Client: The target is an NADP oxidoreductase from Actinomycetes.

Target sequence: MRTVGILGAGKFGLALARLALAASYRVLVAGSRDPERITSRVGALASGAQPVAVAEVIRADVVILALPFRAHRSLPVAGLRGKLVVDAMNRGWDADGADRQLPGHRSSSEMVQAHLSGARLVKAFNHVGYHELEDDALPGGAEGRKAMAMAGDDPHDLGTVGAMIRALGFDPIVAGPLKEGARFEPGTKPFGARASAEELCAMLDRPRRGSVVPRAERTADAV

Starting minibinder: SSELIERFMNASVNDFTIDEMIEILREVMDEDEFEDLQEEIANGDISEEGLRRLLASAKIDYRFH

Modelled complex:
């Protein structure tokens, strides 16, 4: 598995593209419009990534959603069926905590999963800013390496996304099933924290040993 | 404007008019995504509440600049 598709050509999506290129992935990037509209920007900011239409980006081995949360409703449900999809989006909250007042206490990723019926959804990358993605990414074993939380319902998918998180320069931490993605949404302690694996586990109230994803050595399923 | 962006960072999203929200979003959104928003606005396909939620999401992302 070697191709990462990124839906979203904004600052966060292109930061992910640069990290994925540095980790030797093939990178496809799509915006909401013709790939021609992003060709110059992708060429300048993520040289080596390929700007493509949405229909092509969803053929990647893993598809990362780096678009505004509301835009997920326009995604091709049938085309994403059976696909490994990483939800890196954040549902909007105002600075006064308006999202905590919304009815229907589902996590944002559960809302995305309800729309993307049949997609294999894992929440990850949402709690680190786009500057921090590159500033904090470090080689395996490096002192000061930061952790990245993820949540999903399938252990194999968590293993695959965890391998990708590790390749991108972070230590993956399993927060639990997809509903536990609520624990690293905006307004939570992990959000924006730039934490070590130990610190992140403590913020998530998770034991360190049971939450750290084993290194995916010799696995063909790694991204 | 820089004054409007500074207010954006320091005030509730509820404190902004529709026009102010659109101006903020023009400055902080990806150009491609803002063009999509302009079409939704022109077609009447986004509510004022929808626009405020989008502004709230953009505020979160902008704080990580």
């Amino acid at each position: 598995m070697r191709t990462v598709g990124i839906l979203g050509a904004g600052k966060f999506g292109l930061a992910l593209a640069r990290l994925a290129l540095a980790a030797s992935y093939r990178v496809l990037v799509a915006g909401s419009r013709d790939p021609e509209r992003i060709t110059s920007r992708v060429g300048a900011l993520a040289s080596g990534a390929q700007p493509v239409a949405v229909a092509e980006v969803i053929r990647a081995d893993v598809v990362i959603l780096a678009l505004p949360f509301r835009a997920h409703r326009s995604l091709p449900v049938a085309g994403l069926r059976g696909k490994l999809v990483v939800d890196a989006m954040n549902r909007g909250w105002d600075a006064d905590g308006a999202d905590r007042q919304l009815p229907g206490h589902r996590s944002s990723s559960e809302m995305v999963q309800a729309h993307l019926s049949g997609a294999r959804l894992v929440k990850a990358f949402n709690h680190v800013g786009y500057h921090e993605l590159e500033d904090d990414a470090l080689p395996g074993g490096a002192e000061g390496r930061k952790a990245m939380a993820m949540a999903g319902d399938d252990p194999h998918d968590l293993g695959t996304v965890g391998a990708m998180i590790r390749a991108l320069g972070f230590d993956p931490i399993v927060a639990g099933p997809l509903k536990e993605g609520a624990r690293f949404e905006p307004g939570t302690k992990p959000f924006g924290a730039r934490a070590s694996a130990e610190e992140l586990c403590a913020m998530l109230d998770r034991p360190r040993r049971g939450s750290v994803v084993p290194r995916a050595e010799r696995t063909a399923d790694a991204v | 404007s820089s004054e409007l962006i500074e207010r954006f960072m320091n005030a509730s999203v509820n404190d902004f008019t529709i026009d102010e929200m659109i101006e903020i979003l023009r400055e902080v959104m990806d150009e491609d995504e803002f063009e999509d928003l302009q079409e939704e606005i022109a077609n009447g396909d986004i509510s004022e509440e929808g626009l405020r939620r989008l502004l709230a999401s953009a505020k979160i992302d902008y704080r990580f600049h």

Consultant: The structures and binding outcomes here are all computed predictions, not measurements.

Client: What does E39F/I60K do to the binder in the first round?

Consultant: It comes out far behind in the prediction. E39, in helix 3, had a salt bridge with target R33, and I60, in helix 4, rested against target P186 and F191. No reliable pose emerges. Losing a charge pair or putting lysine on a nonpolar patch could each be responsible.

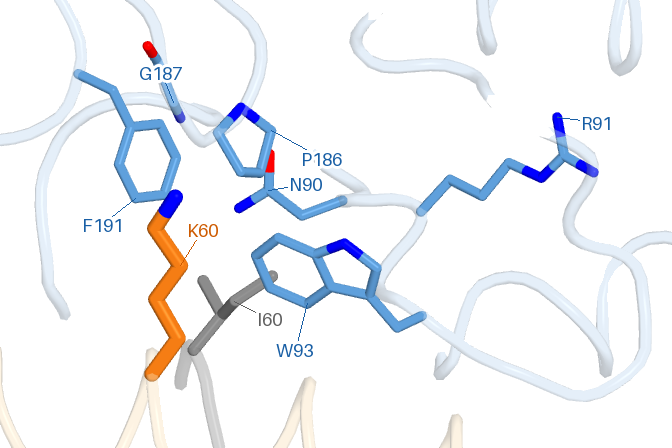
I60K is shown near target P186 and F191, with the old side chain gray, the new one orange and target residues blue. Throughout, dashed lines are the polar contacts of just the one model drawn; the description keeps to bonds found in a majority of the models.

Client: What about G50E in helix 4?

Consultant: Predicted binding is about unchanged, so the baseline stays. Glycine had no steady partner, whereas glutamate pairs with target R70 and R73. The contacts don't explain why this brings no benefit.

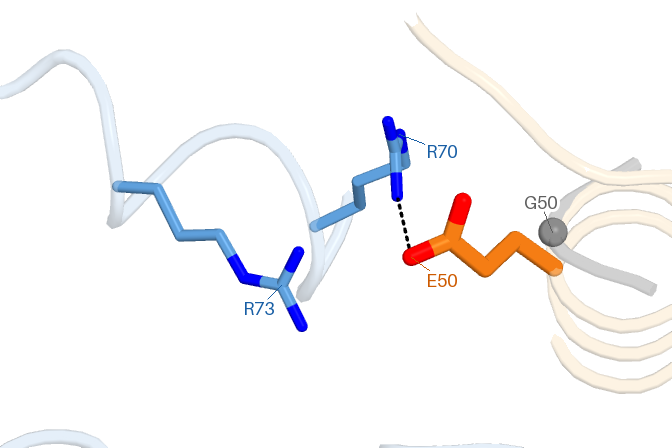
G50E is shown with target R70 and R73.

Client: And D36E/H65Y?

Consultant: That is expected to be a weaker binder. In helix 3, D36 hydrogen-bonded to target S32 and paired with R33, while the binder's terminal H65 lay against target Y130. The variant cannot be placed with confidence, and neither mutation can be singled out.

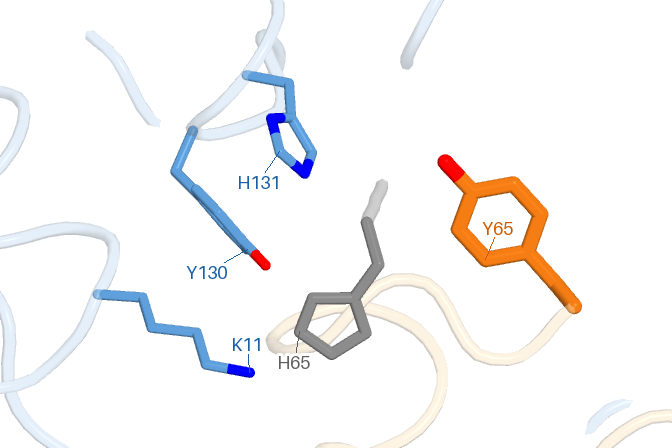
H65Y, overlaid on the earlier pose, is shown with target K11, Y130 and H131.

Client: How does H65W fare alone?

Consultant: It comes out roughly level in the prediction and is not kept. Tryptophan trades target Y130 for V128, G129, F191 and G192. The pose shifts and binder D30, D36 and E40 each lose a contact, so gains and losses may cancel.

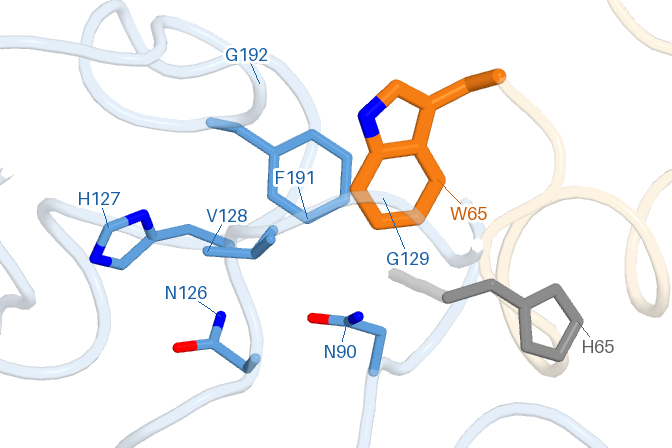
H65W is shown near target V128, G129 and F191, with the old binder overlaid on the new pose.

Client: What happens with D30R/R53N?

Consultant: The prediction puts it far behind, with no dependable pose. Binder loop residue D30 touched target G10 and paired with R41, while R53, in helix 4, only grazed target G92. Arginine facing target R41 could be repelled, though this round doesn't isolate that.

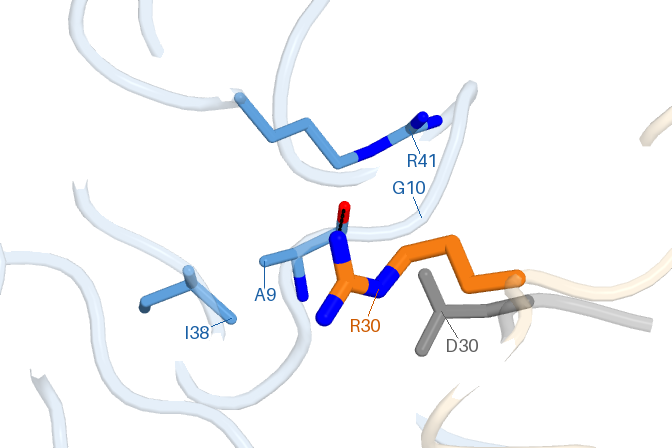
D30R is shown with target G10 and R41.

Client: And V13K/E40Y?

Consultant: A much weaker binder is expected. Binder V13, in a loop, had no lasting contact, but E40, in helix 3, formed a salt bridge with target R70. The new pose is uncertain. Both mutations make the binder less negative, which may suit this arginine-rich site poorly.

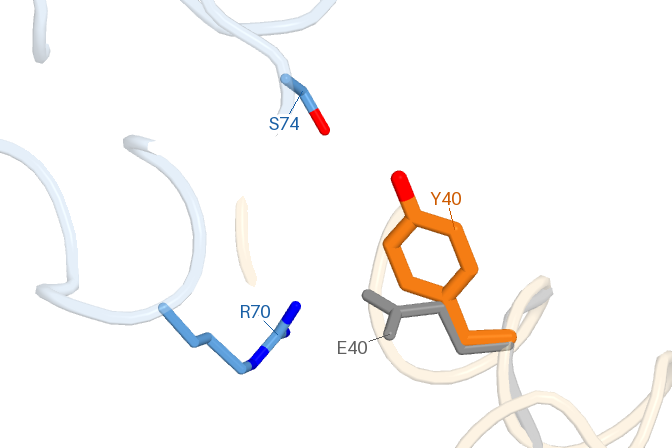
E40Y, overlaid on the earlier pose, is shown with target R70 and S74.

Client: What does A56L do in helix 4?

Consultant: It comes out behind in the prediction. Alanine sat against target D94, and the leucine variant has no trustworthy pose. The larger side chain may be hard to accommodate beside that target loop in this baseline.

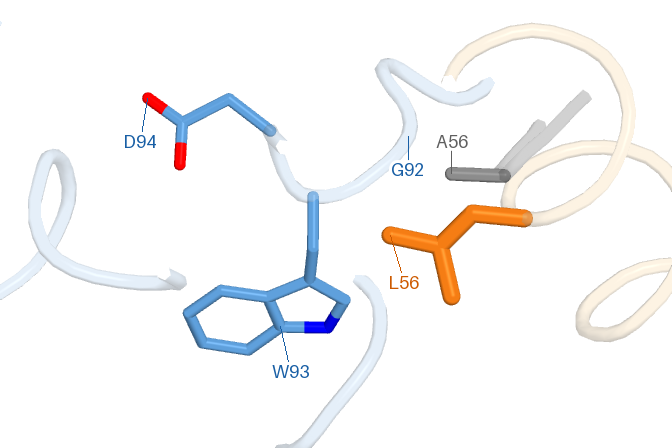
A56L is shown with target G92, W93 and D94.

Client: How about S57D/I60V, in the same helix?

Consultant: This pair comes out ahead in the prediction and becomes the baseline. Serine only brushed the target's loop around G92, whereas aspartate hydrogen-bonds to the G92 backbone. Valine keeps isoleucine's packing against target P186 and F191 and adds N90. Either mutation could help seat the helix.

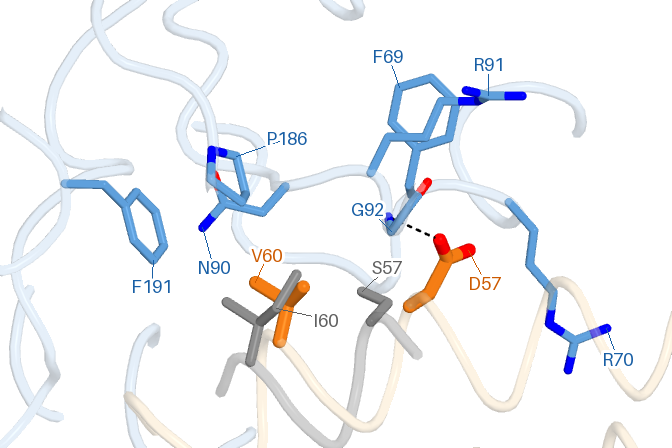
S57D/I60V is shown with target N90, G92, P186 and F191.

Client: What follows from D57Y?

Consultant: It is expected to be a far weaker binder, so D57 stays. The aspartate that bonded to target G92 is gone, and no convincing pose remains. A short hydrogen-bond acceptor probably fits here better than a bulky ring.

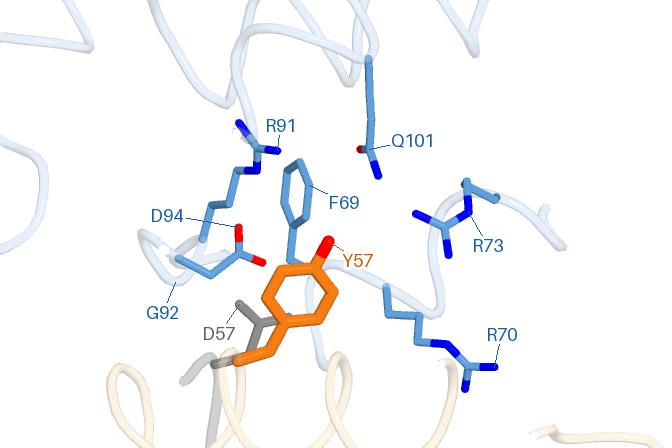
D57Y is shown with target F69, R70 and G92.

Client: And E35D/A56L?

Consultant: The prediction is essentially a tie, and the baseline holds. In helix 3, aspartate preserves glutamate's salt bridge with target R37. Leucine extends alanine's contact with target G92 to W93 and D94. Its earlier penalty therefore seems to depend on the surrounding sequence.

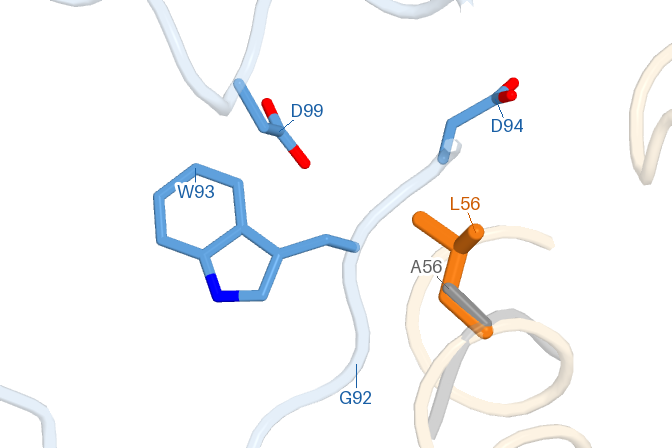
A56L is shown with target G92, W93, D94 and D99.

Client: What about reversing a charge with R53E?

Consultant: That is expected to be a stronger binder, and it carries forward. Arginine bonded to the backbone of target G92 but sat near the target's positive R91. Glutamate instead pairs with target R70 and R73, plausibly replacing repulsion with attraction.

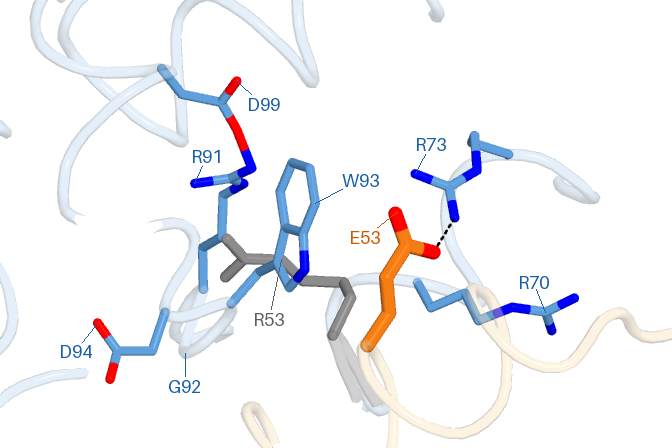
R53E is shown with target R70, R73, R91 and G92.

Client: How does D36E/I46Q do?

Consultant: It falls far behind in the prediction. Binder E36 keeps the hydrogen bond to target S32 but loses aspartate's salt bridges with R33 and R37. Binder loop position 46 swaps packing against target R70 for a hydrogen bond, and binder E40 loses its bridge to that arginine. The lost charge pairs may matter, but the two mutations cannot be separated.

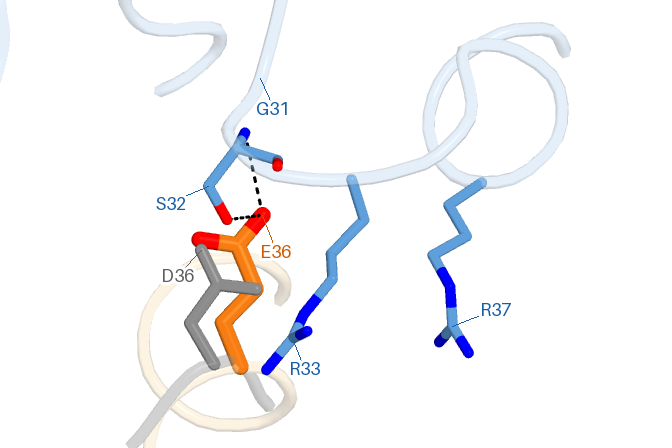
D36E is shown with target S32, R33 and R37.

Client: And E33Y/G50E?

Consultant: The prediction puts it ahead, and both mutations join the baseline. In helix 3, E33 touched only target P68, while tyrosine spreads across S32, L67, P68 and A71. Binder E50 pairs with target R70, which glycine scarcely reached. The ring's packing is the likelier cause, although G50E was neutral alone only on an older baseline.

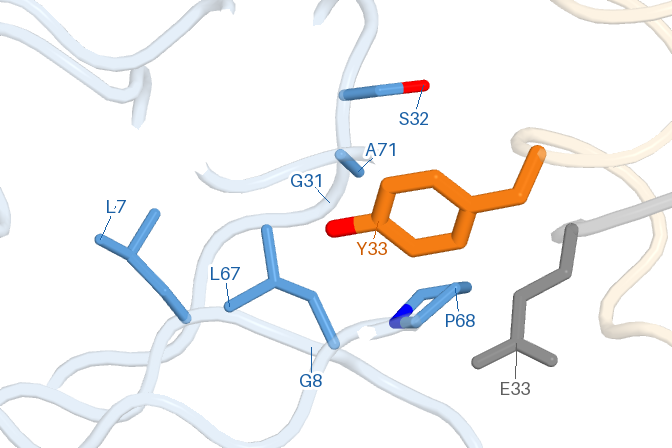
E33Y is shown with target S32, L67, P68 and A71.

Client: What does F64S do at the end of helix 4?

Consultant: Expected binding hardly moves, and the mutation is dropped. Phenylalanine covered target V128, G129, F191 and G192, whereas serine touches just F191. That broader packing apparently contributes little, or small gains elsewhere offset its loss.

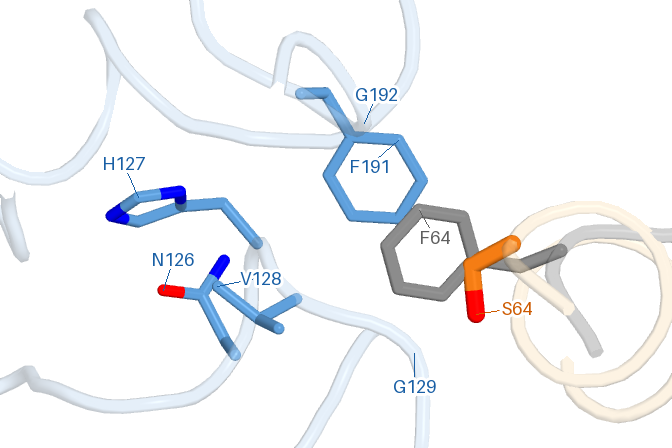
F64S is shown with target V128, G129, F191 and G192.

Client: And D36Y?

Consultant: It comes out about even in the prediction, so D36 remains. Tyrosine lies against target S32 and R33, replacing aspartate's hydrogen bond and salt bridge. Packing may compensate for those polar contacts, suggesting that charge is not essential here.

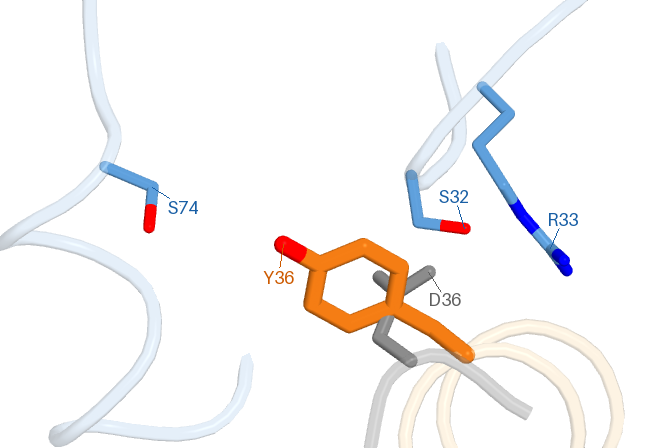
D36Y is shown with target S32, R33 and S74.

Client: What about F64Y?

Consultant: A stronger binder is expected, making this the baseline. Tyrosine keeps phenylalanine's contacts with target G129 and F191, and its backbone hydrogen-bonds to that of target Y130. Binder H65 leaves target Y130 for a backbone bond with target F12. Since serine was tolerated, the gain may reflect a repositioned tail more than ring packing.

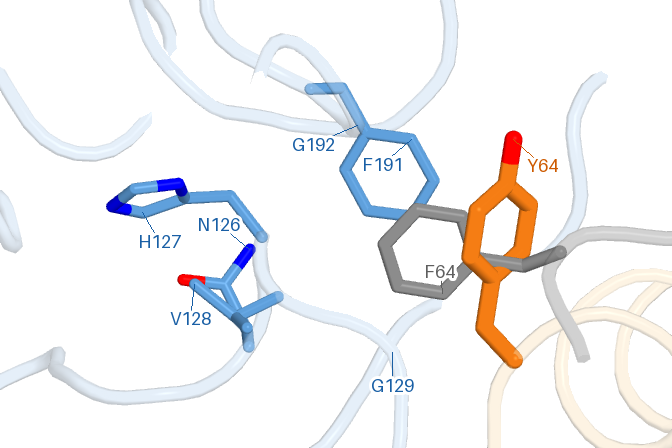
F64Y is shown with target V128, G129 and F191.

Client: How does Y33N fare?

Consultant: It comes out far behind in the prediction, so tyrosine stays. The ring covered target G31, S32, L67, P68 and A71, but asparagine reaches only P68 and the pose shifts. Like the original glutamate, it probably lacks the broad surface this patch favors.

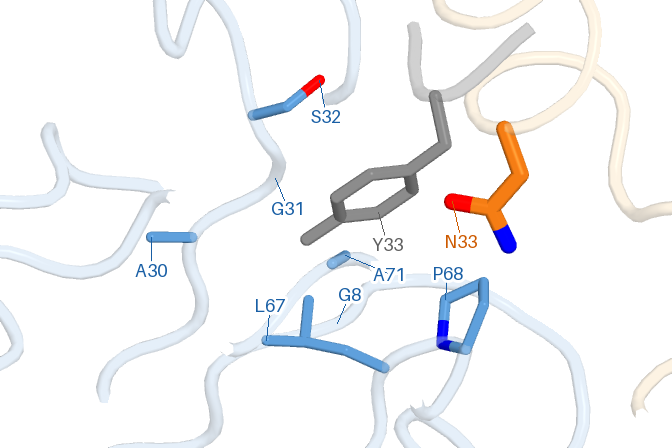
Y33N is shown with target G31, S32, L67, P68 and A71.

Client: And D30E?

Consultant: It is expected to be a stronger binder and is kept. In the baseline, aspartate hydrogen-bonded to the backbone of target G10. Glutamate retains that bond, adds packing and a backbone bond at target A9, and pairs with target R41. Its extra methylene plausibly lets it reach the loop and the arginine together.

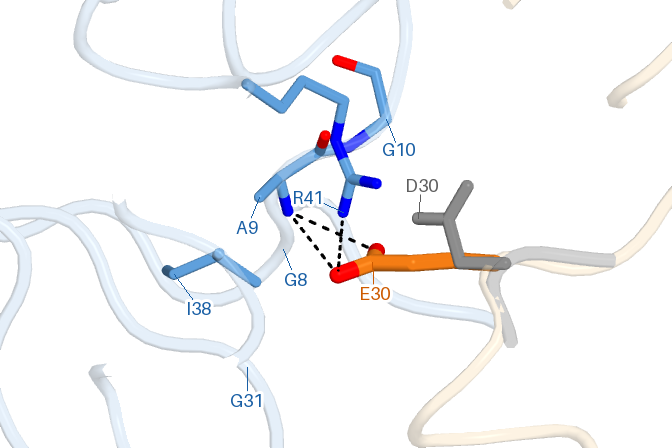
D30E is shown with target A9, G10 and R41.

Client: Which design is best overall?

Consultant: The one carrying D30E/E33Y/G50E/R53E/S57D/I60V/F64Y. It comes out far ahead of the start in the prediction, with a confidently modelled interface.

Final sequence: SSELIERFMNASVNDFTIDEMIEILREVMEEDYFEDLQEEIANGDISEEELRELLADAKVDYRYH

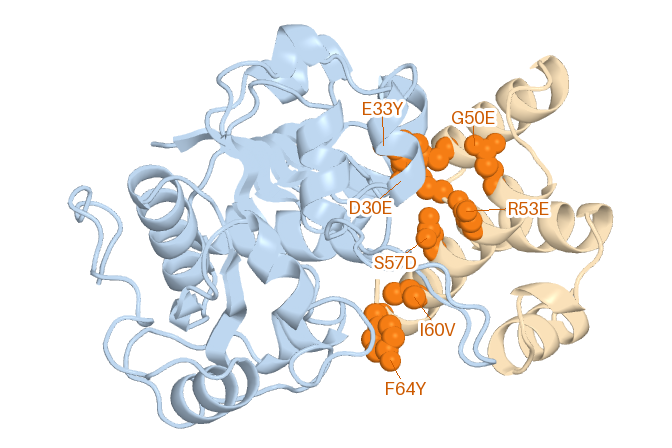
The whole final complex is shown with the target pale blue, the binder pale orange and side chains that differ from the start as orange spheres.

Client: What does this target want from a binder?

Consultant: The predictions favor an acidic face toward the target's arginines. Binder E30 meets target R41 and the A9 and G10 backbone, the acids of helix 3 meet target R33, R37 and R70, and binder E50 meets target R70 and R73. Glutamate is also preferred over arginine at binder position 53, although its salt bridges do not persist in the final model. An added charge pair is no guarantee, as G50E alone shows.

Shape matters too. On the binder, the predictions favor tyrosine at 33 against target L67, P68 and A71, aspartate at 57 for the target's G92 backbone, and tyrosine at 64 beside target F191. Nonpolar valine fits at binder position 60, though its effect is never isolated.

They argue against a small polar residue at binder position 33 or a bulky ring at 57. More tentatively, because these come from paired mutations, they discourage positive charge at 30 or 60, glutamate at 36, and aromatic replacements for the acids at 39 and 40.